# Refining a minibinder against a YbgC/FadM thioesterase

The target is a bacterial acyl-CoA thioesterase of the YbgC/FadM family. Its binding site combines an exposed β-strand with a neighbouring patch rich in aromatic residues.

Target sequence: MPNKYKYYSPVRVRYVETDAQGHVFFGHYYTYFDIAMMDYMQAIGYSYQDLLTDGMDLLYVESLCRHHAPAYYDEVLNVHTRIANIGDSSLTWEFSIHKEASHQLVATGHIVVVNVDKDARRPMRVPDALRRAVKQYEK

Starting binder, 69 residues: RRAEVDAAFREFAAEGKRHGIVRVEFEYEEDPDGNPAYFELVTSFDIDASIEDFEAMMAAQWEFLRVLS

Folding the sequences together gives this model.
Amino acid sequence: MPNKYKYYSPVRVRYVETDAQGHVFFGHYYTYFDIAMMDYMQAIGYSYQDLLTDGMDLLYVESLCRHHAPAYYDEVLNVHTRIANIGDSSLTWEFSIHKEASHQLVATGHIVVVNVDKDARRPMRVPDALRRAVKQYEK
Amino acid sequence: RRAEVDAAFREFAAEGKRHGIVRVEFEYEEDPDGNPAYFELVTSFDIDASIEDFEAMMAAQWEFLRVLS
């Protein structure tokens, strides 16, 4: 099966992110998704800061997290990330998190966001510059 | 443990509905020791909801996830 992910962010699990049993608190998988989204945009050349500077923002309208296996303090997690679909005003991000050392699947998920005017918070078309950056990176 | 998780999910879903959650789905499996081993959580939010409602929903989701941990 072809690997559909060209990009990943390595994230080292910090002690503060773990619970009393030593594994990552489930809420932090959403934190890891968010980190990877920002890193992805930086890497493709249209950053989240560029979006904000252009007067827009991204609103989360759906999230999915599926937990498959625990991760522990000081492990490195590779957060694989791609923009799987760009609608008129929406972006669908997909994620797959694997331990760096063992390649074990830890979590998967997706986030759907809507591009909006930062001040009015009304949907806006995803900018052509962002569409081009994603298309060029994912080709 | 299942009764606690189910009650917490119902509370999260009810709170989220007050703040614009359009859809919430939760499934989970326990390991042989009775702890949550695998779960899937889907949350969809009304795009027209206020910033304050979105923040309240995210806080409620965070608290629910604490019960799972």
């Amino acid at each position: 099966m072809p690997n559909k992910y060209k990009y990943y962010s390595p994230v080292r699990v910090r002690y503060v992110e773990t619970d009393a049993q030593g594994h990552v608190f489930f809420g932090h998988y959403y934190t890891y998704f968010d980190i990877a989204m920002m890193d992805y945009m930086q890497a493709i050349g249209y950053s989240y800061q560029d979006l904000l500077t252009d007067g827009m923002d991204l609103l989360y309208v759906e999230s999915l997290c599926r937990h498959h296996a625990p991760a522990y303090y000081d492990e490195v997690l590779n957060v694989h990330t791609r923009i799987a679909n760009i609608g008129d005003s929406s972006l669908t991000w997909e994620f797959s998190i694997h331990k760096e050392a063992s390649h074990q699947l830890v979590a998967t998920g997706h986030i759907v966001v809507v591009n909006v005017d930062k001040d009015a918070r009304r949907p806006m078309r995803v900018p052509d510059a962002l569409r081009r950056a994603v298309k060029q990176y994912e080709k | 443990r299942r009764a606690e998780v189910d009650a917490a999910f119902r509370e999260f879903a009810a709170e989220g509905k007050r703040h614009g959650i359009v859809r919430v789905e939760f499934e989970y499996e326990e390991d042989p020791d009775g702890n949550p081993a695998y779960f899937e959580l889907v949350t969809s939010f009304d795009i027209d909801a206020s910033i304050e409602d979105f923040e309240a929903m995210m806080a409620a989701q965070w608290e629910f996830l604490r019960v799972l941990s």

The binder's second strand pairs with the target's strand from V61 to H67, while its second helix lies against the target's F25, F26, G27, H28 and Y30. All structures and outcomes here are model predictions, plausible but untested by experiment.

Each step makes replacements in the baseline, the best binder so far.

## L41M and L65M

The binder's L41 forms a backbone hydrogen bond with the target's C65, and its L65 rests on the target's F25, F26, G27 and Y30. Is the variant with L41M and L65M predicted to bind more strongly?

No, it appears to bind more weakly. M41 keeps the backbone bond, while M65 loses touch with F25. Flexible methionine may fit less snugly than branched leucine, but this step cannot separate the replacements.

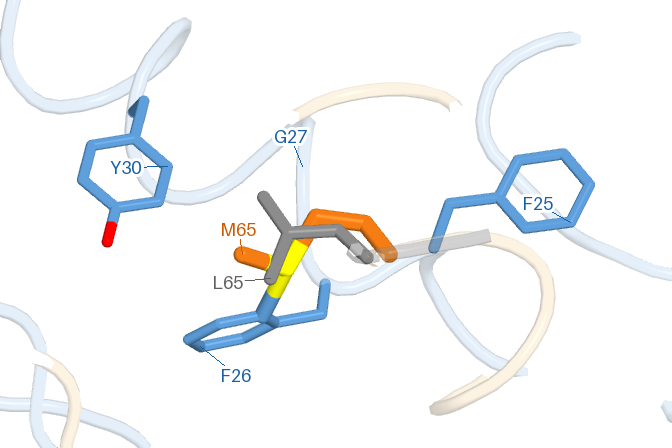
L65M beside the target's F25, F26, G27 and Y30, with the old side chain gray, the new one orange and target residues blue. In every panel, a dashed line is a polar contact in that particular model; the text follows the consensus of the predictions, so the two can differ.

## T43I

The binder's T43 pairs with the target's S63 through the backbone. Does T43I improve complementarity at the interface?

No, predicted binding is essentially unchanged, and T43 stays. Isoleucine preserves the pairing, probably because it is β-branched like threonine and equally at home in a strand.

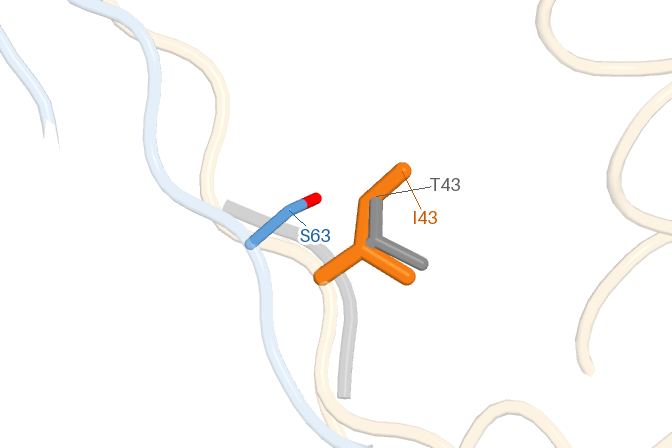
T43I with the target's S63.

## E40L and S69Y

The binder's E40 lies against the target's L64 and R66 and forms a salt bridge with the latter. Its terminal S69 touches the target's F25. Would E40L with S69Y make the binder better?

Probably not; it looks far worse. The model cannot place this variant with confidence, so there are no new contacts to read. Leucine removes a charge and tyrosine adds considerable bulk, and either or both could be responsible.

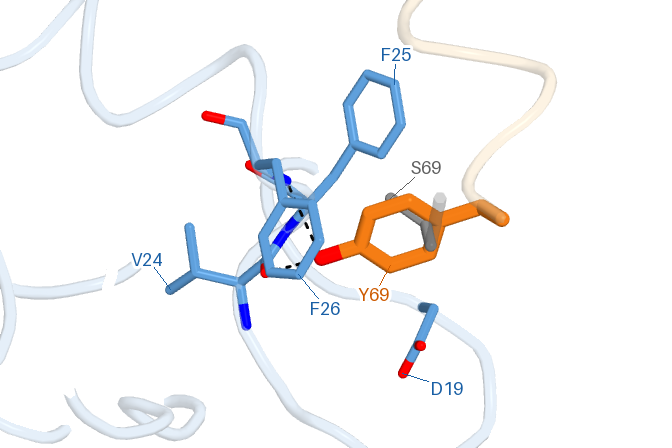
S69Y near the target's D19, V24, F25 and F26.

## F39M

The binder's F39 sits against the target's F26 and H67 and shares a backbone bond with H67. Gain, loss or no change from F39M?

A large predicted loss. M39 retains those contacts, and the binder's T43 even adds a hydrogen bond to the target's S63. The contacts do not explain the drop, though a flat ring plausibly fits these aromatic neighbours better than a flexible chain.

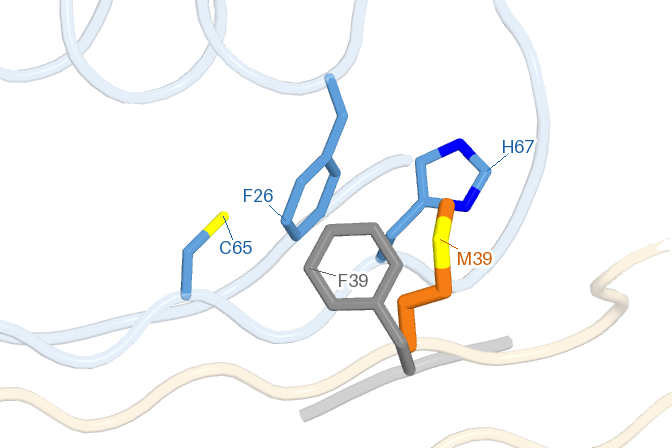
F39M among the target's F26, C65 and H67.

## R23A and L41M

The binder's R23, on its first strand, forms a salt bridge with the target's E62, and its L41 pairs with the target's C65. Is the variant with R23A and L41M predicted to bind more strongly?

No, it appears weaker. M41 stays paired, but A23 makes no lasting contact. The binder also loses the hydrogen bond from S44 to the target's E62 and the contact from I51 to its R121, while its F45 and I47 reach the target's Y60 and L59. With L41M present, the missing salt bridge cannot be singled out.

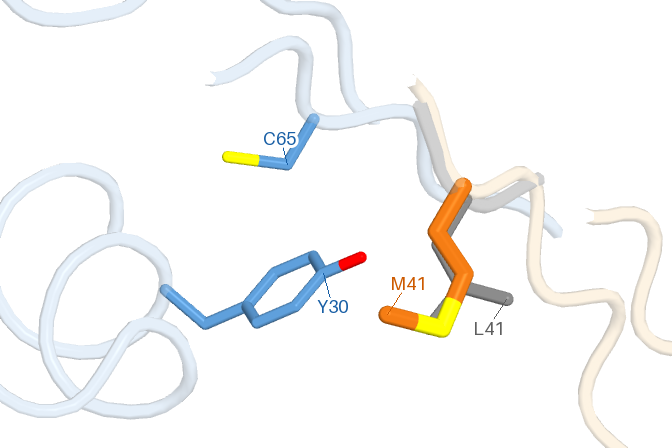
L41M with the target's Y30 and C65.

## F39Y

This replacement adds a hydroxyl to the binder's F39, the ring against the target's F26 and H67. Does F39Y improve complementarity?

No, predicted binding worsens, though less than with methionine. Y39 keeps the same partners. Elsewhere, the binder's T43 and A49 gain hydrogen bonds to the target's S63 and R121, and its I51 leaves R121. The position seems to prefer a ring, and one without a polar tip.

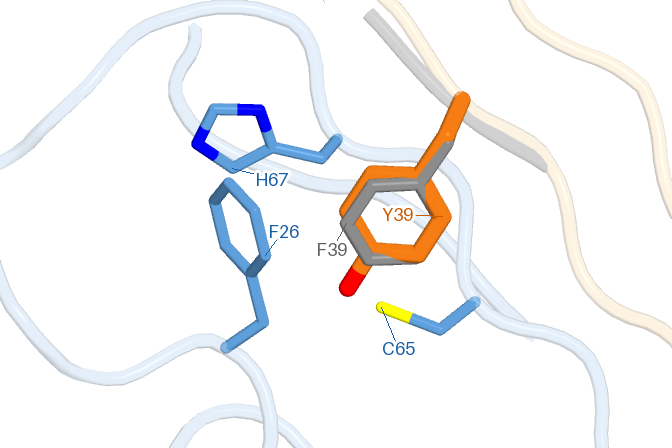
F39Y among the target's F26, C65 and H67.

## W62K

The binder's W62, on the second helix, covers the target's F25, G27 and H28. Would W62K make the binder better?

Probably not; it looks worse. K62 only grazes F25. The likely cause is that a slim, charged chain cannot replace the broad face of tryptophan, especially over a glycine, which offers no side chain to fill the gap.

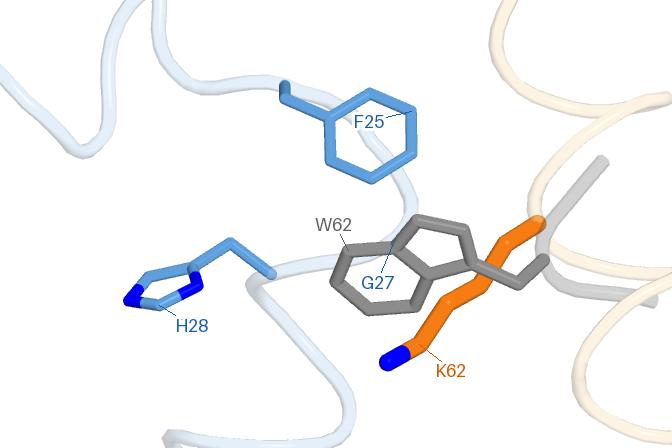
W62K beside the target's F25, G27 and H28.

## L41M

Here the only replacement is at the binder's L41, backbone partner of the target's C65. Gain, loss or no change from L41M?

A predicted loss. The backbone bond survives, so the contacts give no explanation; leucine's shape may simply fit better. L41M alone could account for both earlier setbacks that included it, leaving L65M and R23A unresolved.

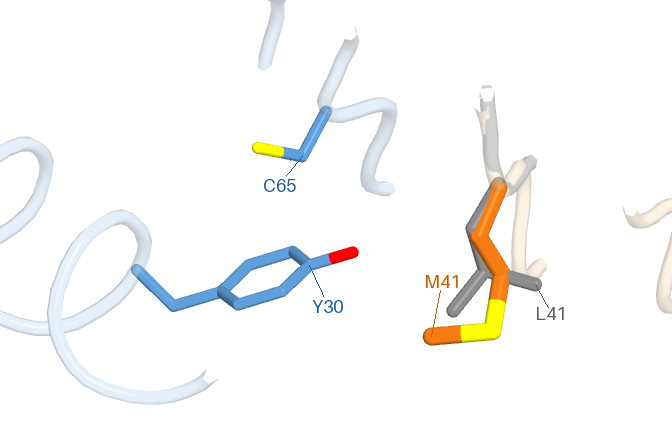
L41M on its own, with the target's Y30 and C65.

## L41W and V42A

Next to the binder's L41, which pairs with the target's C65, its V42 touches the target's E62 and L64. Is the variant with L41W and V42A predicted to bind more strongly?

No, it appears far weaker, and no reliable bound arrangement emerges. Tryptophan may crowd the interface, and alanine offers less surface and favors strands less than valine. Their shares of the damage are unknown.

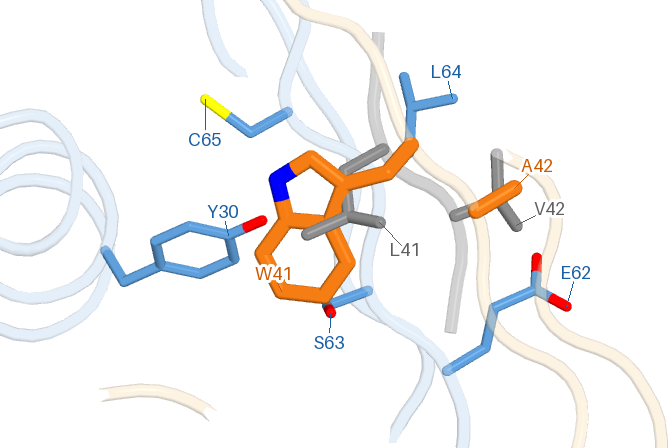
L41W and V42A laid onto the baseline's pose, with the target's Y30, E62, S63, L64 and C65.

## E40V

The binder's E40 contacts the target's L64 and forms a salt bridge with its R66. Does E40V improve complementarity?

No, computed binding stays about level, and E40 is retained. Valine gives up the salt bridge but still touches both residues, so the charge seems dispensable. That casts some suspicion on S69Y in the earlier pair, although valine is not leucine.

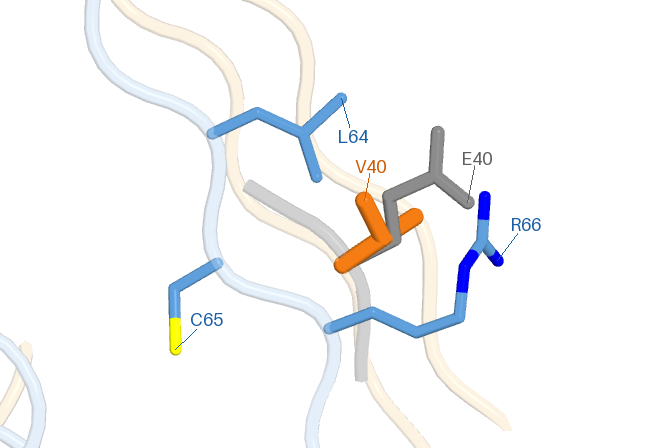
E40V facing the target's L64, C65 and R66.

## S44K

The binder's S44 touches the target's E62 and hydrogen-bonds to it. Would S44K make the binder better?

Probably not; it looks unchanged, so S44 stays. K44 lies against E62 without forming a salt bridge, and both the hydrogen bond and the bridge from the binder's R23 disappear. These polar links apparently contribute little on balance.

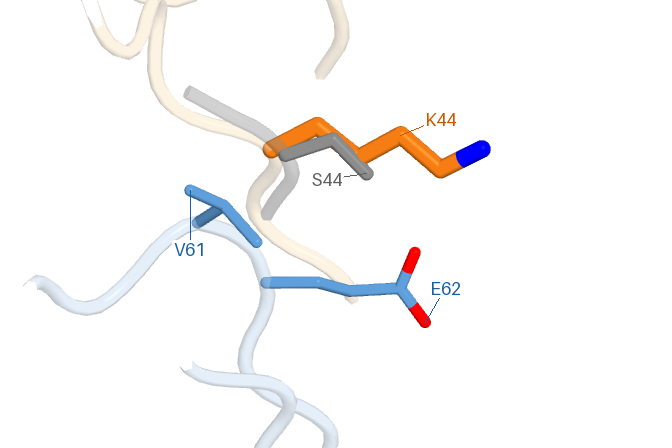
S44K near the target's V61 and E62.

## V42L

The binder's V42 sits over the target's E62 and L64. Gain, loss or no change from V42L?

A predicted gain, and L42 enters the baseline. Leucine has the same partners, but its longer reach probably covers L64 and the nonpolar stem of E62 more fully. The binder's T43 gains a hydrogen bond to the target's S63, while its R23 loses the salt bridge to E62, again suggesting that the bridge is optional.

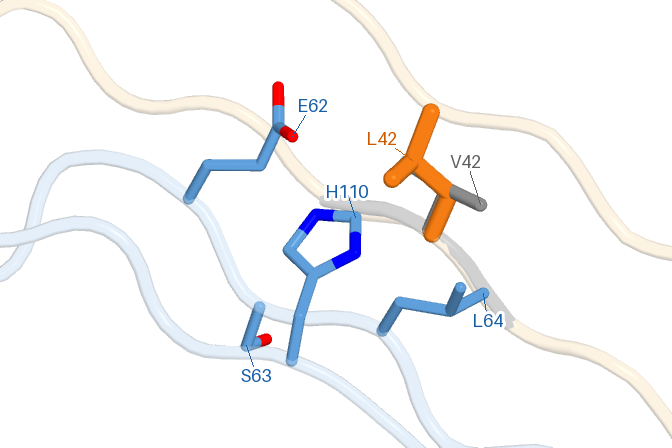
V42L with the target's E62, S63, L64 and H110.

## Y38I and L68V

The binder's Y38 rests on the target's H68, and its L68 on the target's F26. Is the variant with Y38I and L68V predicted to bind more strongly?

No, it appears weaker. I38 merely brushes R66, H67 and H68, while V68 still reaches F26. Losing the ring contact is a plausible cause, but valine is also less suited to a helix than leucine.

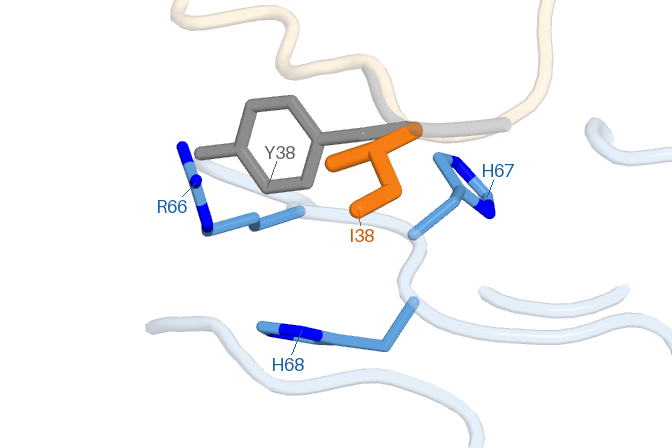
Y38I beside the target's R66, H67 and H68.

## A37P

In the current baseline, the binder's A37, in the loop before the second strand, makes only glancing contact with the target's H67 and H68. Does A37P improve complementarity?

Yes, predicted binding improves, and P37 is carried forward. It touches the target's F26 and forms a backbone hydrogen bond to H67, while the binder's P36 picks up the target's H23 and P70. Proline probably stiffens the loop in a shape that suits this end of the site.

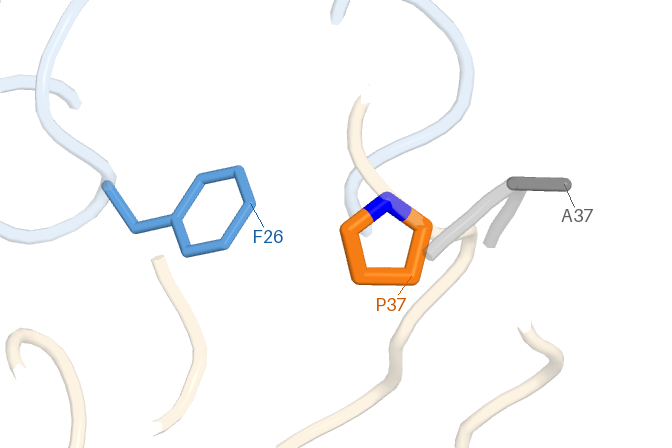
A37P with the target's F26.

## P36V and F45M

The binder's P36 now touches the target's H23, F26 and P70. At the strand's other end, its F45 pairs with the target's V61 and lies against V61 and E62. Would P36V with F45M make the binder better?

Probably, yes, and both join the baseline. V36 keeps only F26, and M45 only the backbone bond. The binder's F54 shifts from the target's Y60 to L59 and V61, its S44 settles against E62, and its P37 leaves F26. Removing the ring at position 45 may let F54 sit more favorably, but neither replacement can be credited alone.

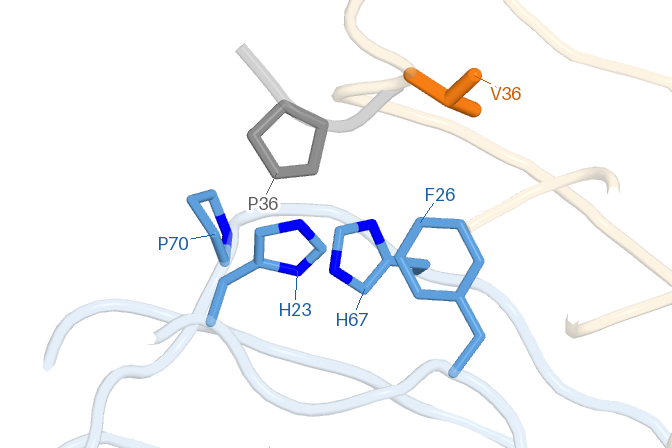
P36V near the target's H23, F26, H67 and P70.

## I51T and L68A

On the second helix, the binder's I51 touches the target's R121, and its L68 touches the target's F26. Gain, loss or no change from I51T with L68A?

A predicted loss. T51 hydrogen-bonds to R121, and A68 still meets F26. The binder's residues 36 to 39 rearrange, gaining some contacts but losing others, including the bond from P37 to the target's H67. Both replacements shed nonpolar surface, which the new hydrogen bond probably cannot repay.

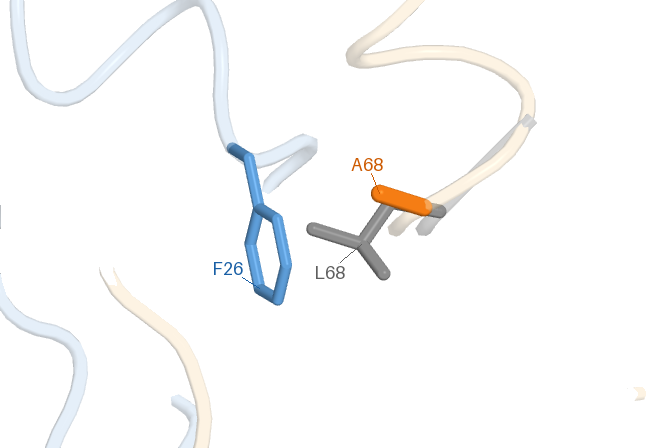
L68A with the target's F26.

## T43V

The binder's T43 now holds the target's S63 by backbone pairing and an additional hydrogen bond. Is the T43V variant predicted to bind more strongly?

No, it appears comparable, so T43 remains. Valine keeps only the pairing, and minor contacts shift around the target's Y30, V61 and V114. As with isoleucine, a β-branched shape seems sufficient without the hydroxyl.

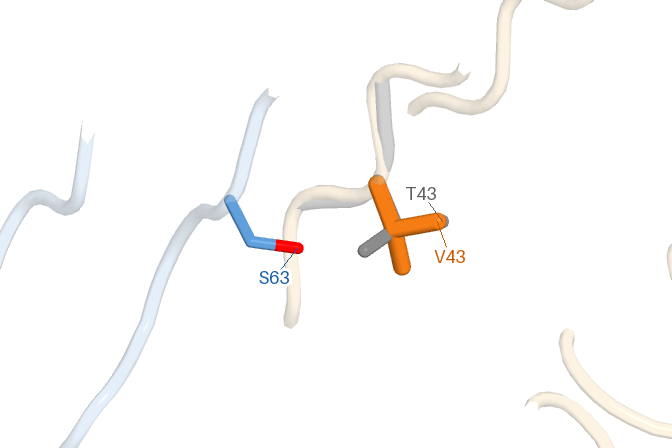
T43V with the target's S63.

## What this target wants from a binder

The best design carries P36V, A37P, V42L and F45M. It is predicted to be far better than the start, and its interface is modelled with confidence.

Final binder: RRAEVDAAFREFAAEGKRHGIVRVEFEYEEDPDGNVPYFELLTSMDIDASIEDFEAMMAAQWEFLRVLS

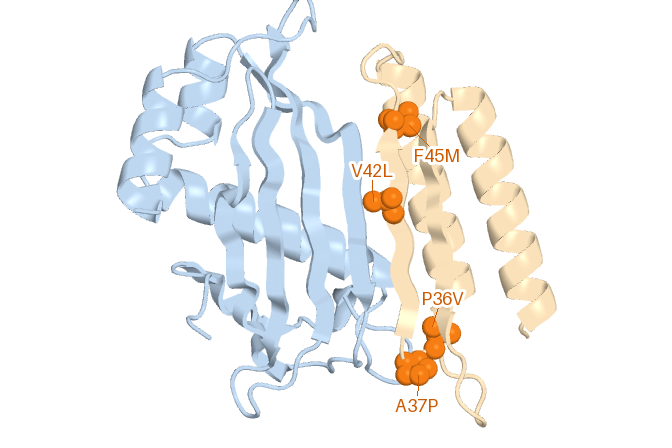
The final complex, with the target pale blue, the binder pale orange and the side chains that differ from the start as orange spheres.

The predictions favor a strand whose positions 39, 41, 43 and 45 pair with the target's H67, C65, S63 and V61. Along it, they favor phenylalanine at 39, leucine at 41 and 42, and proline leading in at 37. Valine at 36 and methionine at 45 are supported only as a pair. Position 43 accepts each β-branched residue, and the polar links from positions 40 and 44 to the target's R66 and E62 look negotiable.

On the helix, the predictions favor tryptophan at 62, covering the target's F25, G27 and H28. The binder's Y38, I51, L65 and L68 are prudent to keep, although they were changed only in pairs.

They argue against methionine at 39 or 41, tyrosine at 39 and lysine at 62, and strongly against the combinations E40L with S69Y and L41W with V42A. Overall, well-fitted nonpolar side chains along a paired backbone are expected to serve this site better than added charges or hydroxyls.